Side-chain replacements in a nanobody against ribosomal protein eS24

An aspartate on a loop just past a helix puts a negative charge at one side of this site, which extends across the helix to a strand. The target is small ribosomal subunit protein eS24 from Methanosarcinales.

Target sequence: MEDALMAIEIVKDVENVLLNRRDIVFKTEGTGISRKSAKSTLVALLDTTPELLILDRMNSQYGTQDILGYARLYDNEQNLRRIEPDYMIARNAPAKKSDGGEN

Starting nanobody (VHH): EVQLVESGGGVVQPGGSLRLSCAASGFTISAVPMYWYRQAAGIERELIASITKSGITRYVDSVKGRFTISRDNSENTMYLQMNSLRAEDTGLYYCAALLAVGPGSLVFKMYWGQGTLVTVSS

All structures and changes in binding described here are computed, not measured. Numbering runs sequentially along each chain, without an antibody scheme. Each variant is made from, and compared with, the best design so far, called the reference. Replacements are always in the binder.

1. Q: Binder T52, in CDR2, rests against the target's loop aspartate, D47, and hydrogen-bonds to it. What does T52S do? A: The variant scores far above the starting design and becomes the reference. Serine keeps both interactions and also meets A44 on the target helix. Dropping threonine's methyl group probably lets the hydroxyl fit more comfortably in a tight space.

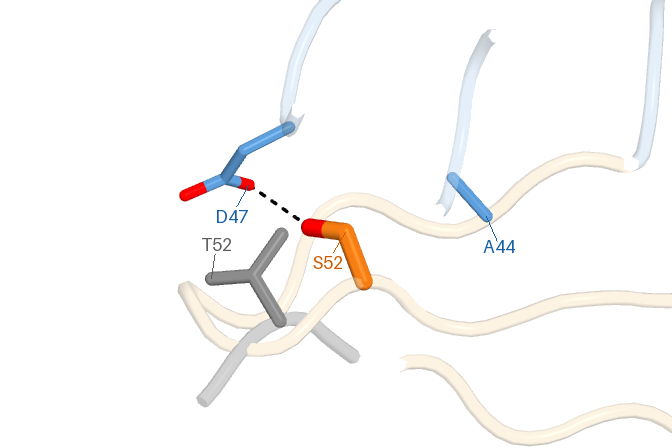
T52S beside target A44 and D47, with the old side chain gray, the new one orange and target residues blue. Throughout, dashed lines are the polar contacts of just the one model drawn; a bond that most other predictions lack is treated as absent in the text.

2. Q: Binder V107, in CDR3, lies against E9 of the target strand. How does V107Y fare? A: It scores far below the reference and is dropped. The variant cannot be placed reliably on the target, so contacts offer no explanation, though the ring may be too bulky here.

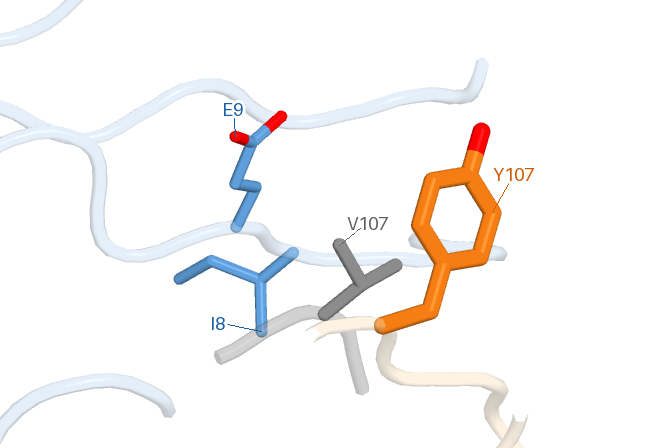
V107Y laid onto the earlier design's pose, with target I8 and E9.

3. Q: In CDR3, F108 makes a backbone hydrogen bond with target I8 and touches the nonpolar I8 and L45. What follows from F108R? A: The result falls far below the reference, so phenylalanine stays. The binder adopts a different pose, where R108 pairs its backbone with target D13, forms salt bridges with D13 and E15, and sits near the target's like-charged R22. A charge is probably ill suited to the original hydrophobic patch.

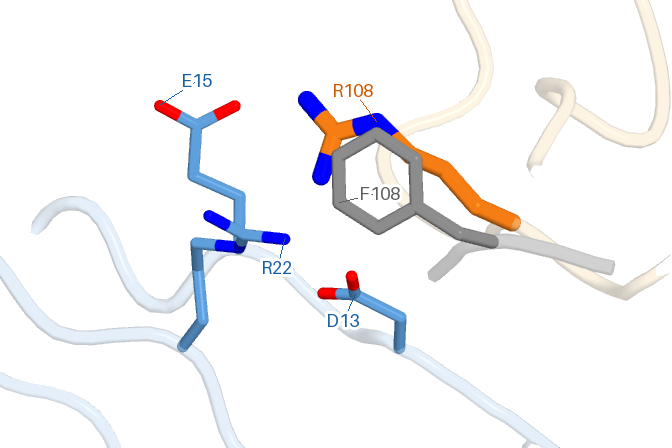
F108R with the old binder laid onto the new pose, showing target D13, E15 and R22.

4. Q: I56 in CDR2 touches target T48, while G102 in CDR3 has no lasting target contact. What about I56R/G102S? A: This pair scores above the reference, and both replacements carry forward. R56 still touches T48 and adds a salt bridge to target D47 and a hydrogen bond to its backbone. S102 makes no consistent contact. Arginine complements the acidic loop, but neither replacement is tested alone, so neither can take the credit.

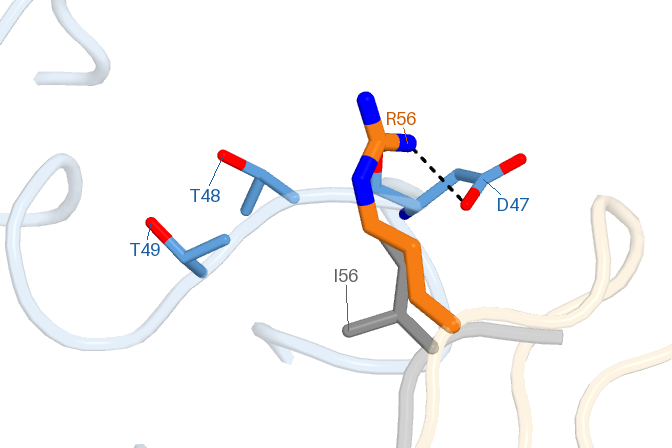
I56R beside target D47, T48 and T49.

5. Q: L106 in CDR3 leans on target I10, and their backbones are hydrogen-bonded. What happens with L106P? A: It lands far below the reference and is set aside. Proline only grazes target I8, E9 and I10, and binder M110 loses its contact with target L5. Lacking an amide hydrogen and constraining the backbone, proline probably disrupts the pairing between CDR3 and the target strand.

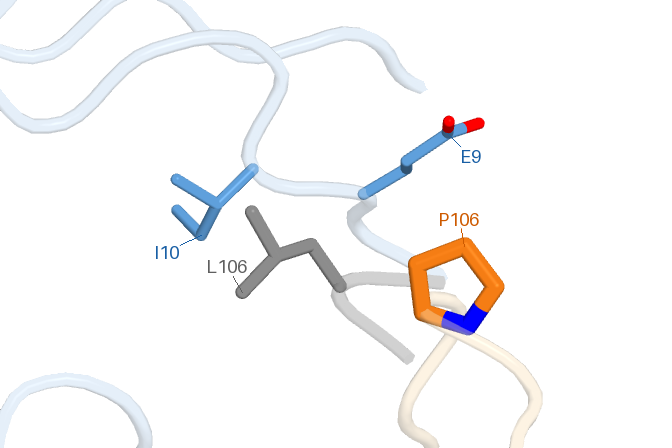
L106P beside target E9 and I10.

6. Q: S54 in CDR2 hydrogen-bonds to target D47 through both backbone and side chain. How does S54L compare? A: The variant scores far below the reference, and serine stays. No dependable pose emerges. Leucine cannot replace the hydroxyl's hydrogen bond, and its nonpolar bulk may crowd the carboxylate.

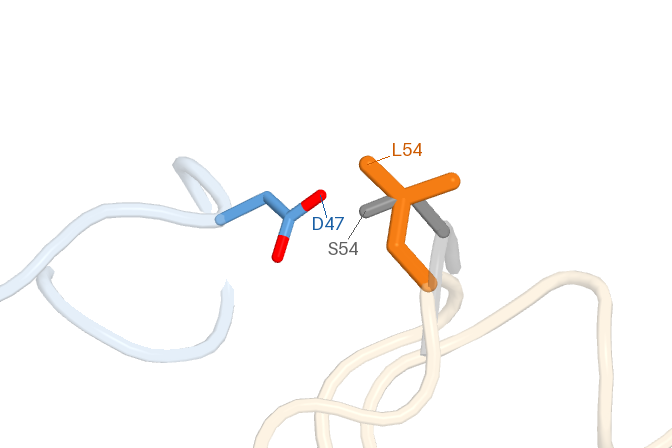
S54L beside target D47.

7. Q: Y35 in CDR1 covers target T41 and A44 and hydrogen-bonds to the T41 backbone, while binder L106 pairs with target I10. What does Y35R/L106V bring? A: Scoring far below the reference, it is discarded. V106 keeps the I10 contacts, but R35 only brushes target S40, T41 and A44. Binder P33, S52 and L98 lose their packing against target L45, D47 and I8, respectively. Binder R56 gains a hydrogen bond to the target's T48 backbone, and R58 meets target N103. Losing the ring against the helix seems the likelier cause, though it is not isolated.

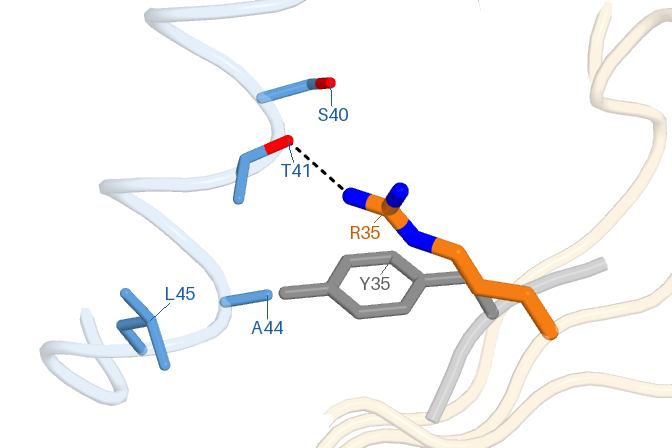
Y35R beside target S40, T41, A44 and L45.

8. Q: In the reference, R58 of CDR2 touches target P50. Where does R58N stand? A: It scores above the reference and takes its place. Asparagine still touches P50, while binder S54 loses its backbone hydrogen bond to target D47. These contacts do not explain the gain, although a shorter, neutral side chain may be easier to accommodate.

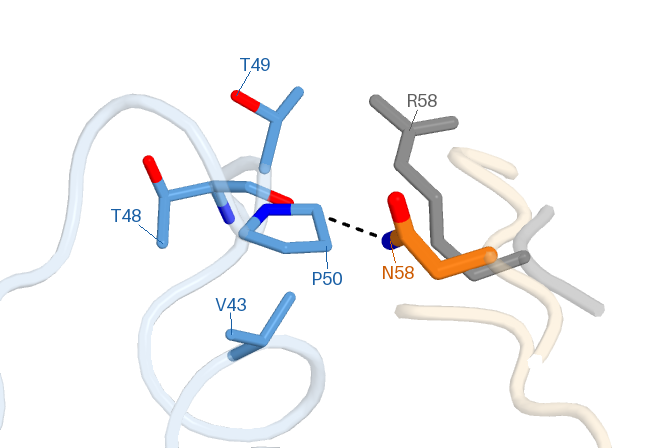
R58N beside target V43, T48, T49 and P50.

9. Q: I29 in CDR1 has no persistent contact with the target. Does I29V matter? A: The variant scores about level with the reference and is not kept. Valine makes no lasting contact either, which probably explains why losing a carbon matters so little.

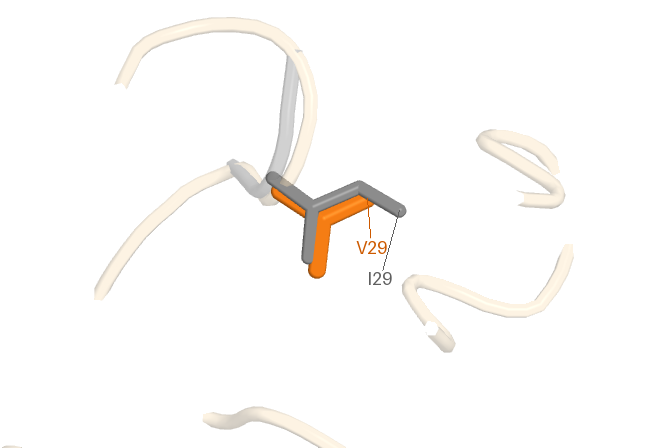
I29V, with no target residue near enough to draw.

10. Q: Binder N58 sits against target P50. What is the effect of N58T? A: The two designs score about the same, and asparagine remains. Threonine also meets P50, suggesting that either compact polar side chain serves and the amide is not specifically needed.

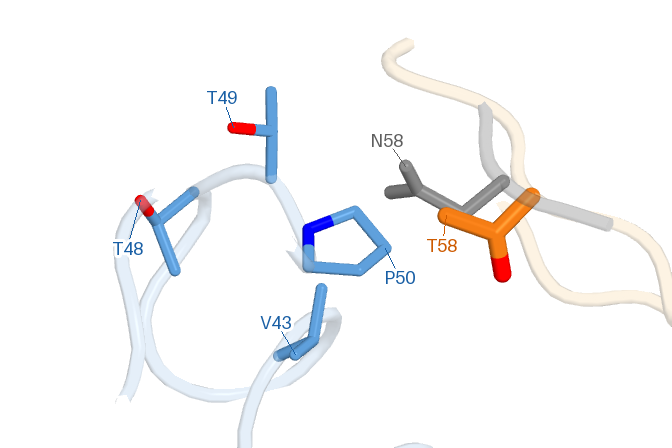
N58T beside target V43, T48, T49 and P50.

11. Q: Binder R56 lies along target D47, T48 and T49, with a salt bridge to D47 and a hydrogen bond to its backbone. What comes of R56G? A: It scores on a par with the reference, which stands. Glycine holds no regular contact with the target. Binder S54 regains its backbone bond to D47, and framework E44 comes near the target's like-charged E2. Arginine's contacts apparently add little net benefit, or the restored bond offsets their loss.

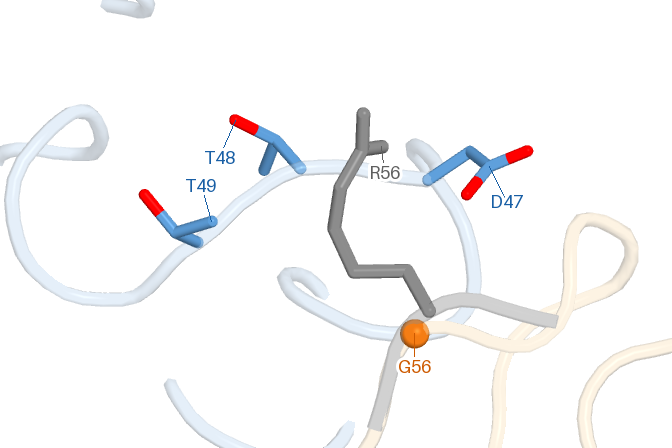
R56G beside target D47, T48 and T49.

12. Q: Binder L106 has both packing and backbone pairing with target I10. How does L106M do? A: There is no clear movement above or below the reference, so leucine stays. Methionine preserves both interactions, consistent with a position where an intact backbone bond matters more than the exact hydrophobic shape.

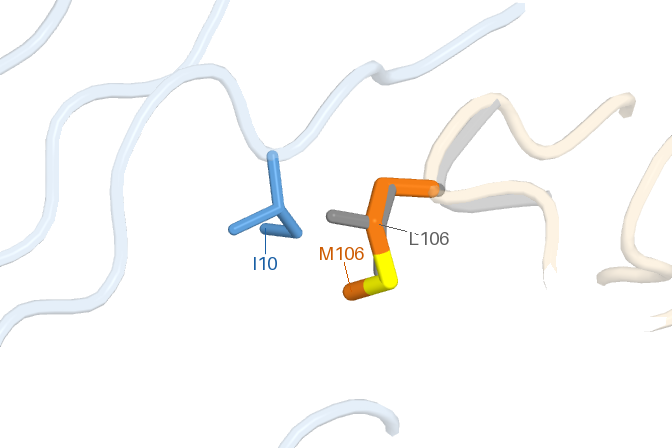
L106M beside target I10.

13. Q: P33 in CDR1 nestles against target A44 and L45, and binder R56 engages the target loop from D47 to T49. What results from P33L/R56W? A: The pair scores far below the reference and is dropped. Its placement on the target is uncertain. Leucine might crowd the helix, or tryptophan the loop, but their effects cannot be separated.

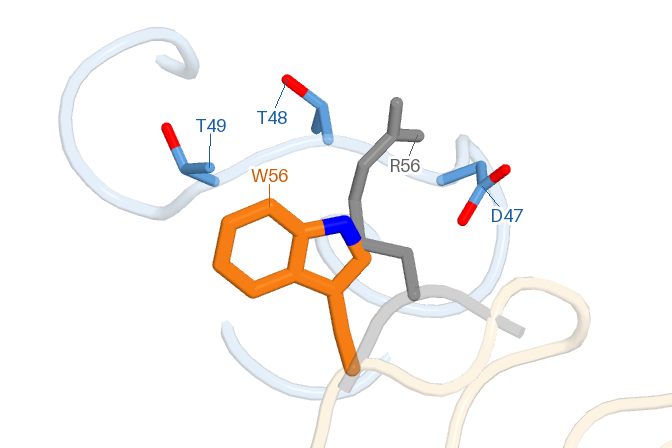
R56W beside target D47, T48 and T49.

14. Q: M110 in CDR3 touches target L5 and M6 and pairs with the M6 backbone. What does M110I change? A: It scores roughly even with the reference, and methionine is retained. Isoleucine makes the same contacts, so a similarly sized hydrophobic residue seems sufficient.

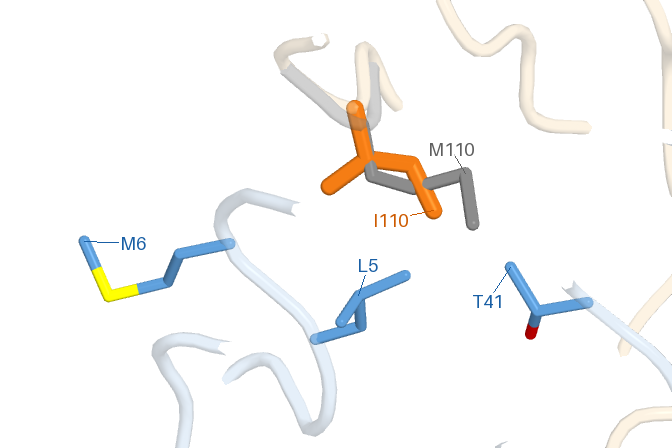
M110I beside target L5, M6 and T41.

15. Q: Binder R56 offers its positive charge to target D47 and also reaches T48 and T49. How does R56K fare? A: The variant scores much like the reference and is not adopted. Lysine keeps the D47 interactions and touches T48, though not T49. Since glycine does about as well, this probably reflects a tolerant position more than a need for charge.

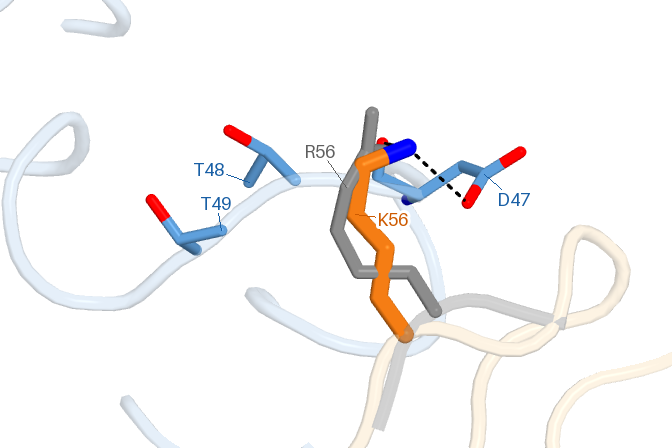
R56K beside target D47, T48 and T49.

16. Q: Binder S52 meets target A44 and hydrogen-bonds to D47, while binder F108 pairs with target I8 and touches L45. What happens with S52R/F108M? A: It comes in far below the reference, which is unchanged. No trustworthy pose is found. Arginine may be too large where serine outscores even threonine, and methionine may cover the hydrophobic patch less well than a ring. Either or both could be responsible.

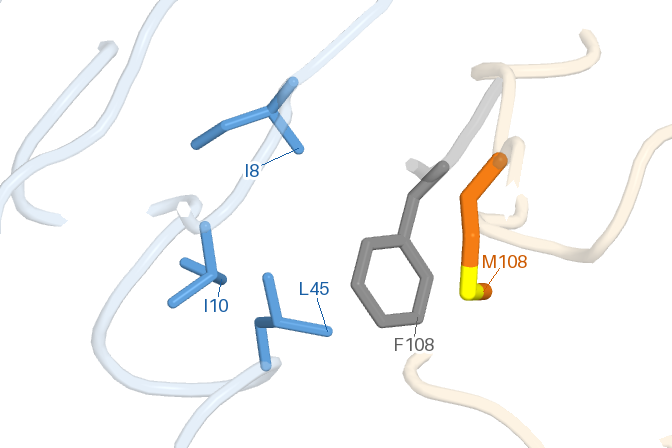
F108M laid onto the earlier design's pose, with target I8, I10 and L45.

The best design overall is variant 8, carrying T52S/I56R/R58N/G102S. It scores far above the start, and its interface is predicted with confidence.

Its sequence: EVQLVESGGGVVQPGGSLRLSCAASGFTISAVPMYWYRQAAGIERELIASISKSGRTNYVDSVKGRFTISRDNSENTMYLQMNSLRAEDTGLYYCAALLAVSPGSLVFKMYWGQGTLVTVSS

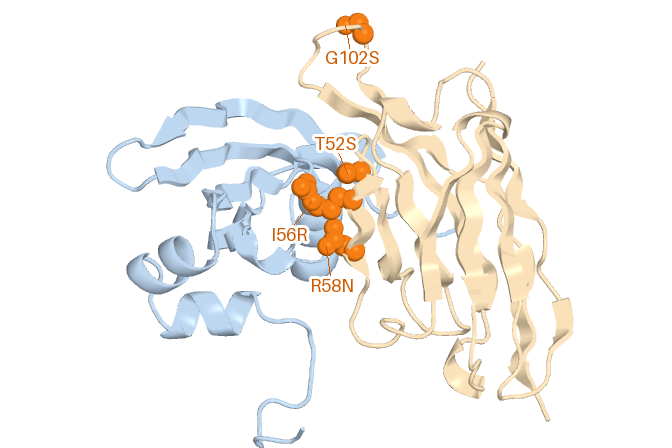
The whole final complex, with the target pale blue, the binder pale orange and side chains that differ from the start as orange spheres.

Along the target strand, the predictions favor a CDR3 whose positions 106, 108 and 110 pair by backbone with target I10, I8 and M6. Hydrophobic side chains suit this stretch: leucine or methionine at 106, valine at 107, phenylalanine at 108, and methionine or isoleucine at 110. Binder P33, Y35 and L98 cover the target helix, and framework E46 adds a salt bridge to target K36.

Around target D47, the predictions favor small hydroxyl side chains, with serine at binder positions 52 and 54. Position 58 does well with asparagine or threonine, while 56 accepts arginine, lysine or glycine. They disfavor leucine at 54, proline at 106, tyrosine at 107 and arginine at 108, as well as Y35R/L106V, P33L/R56W and S52R/F108M, which are judged only as pairs.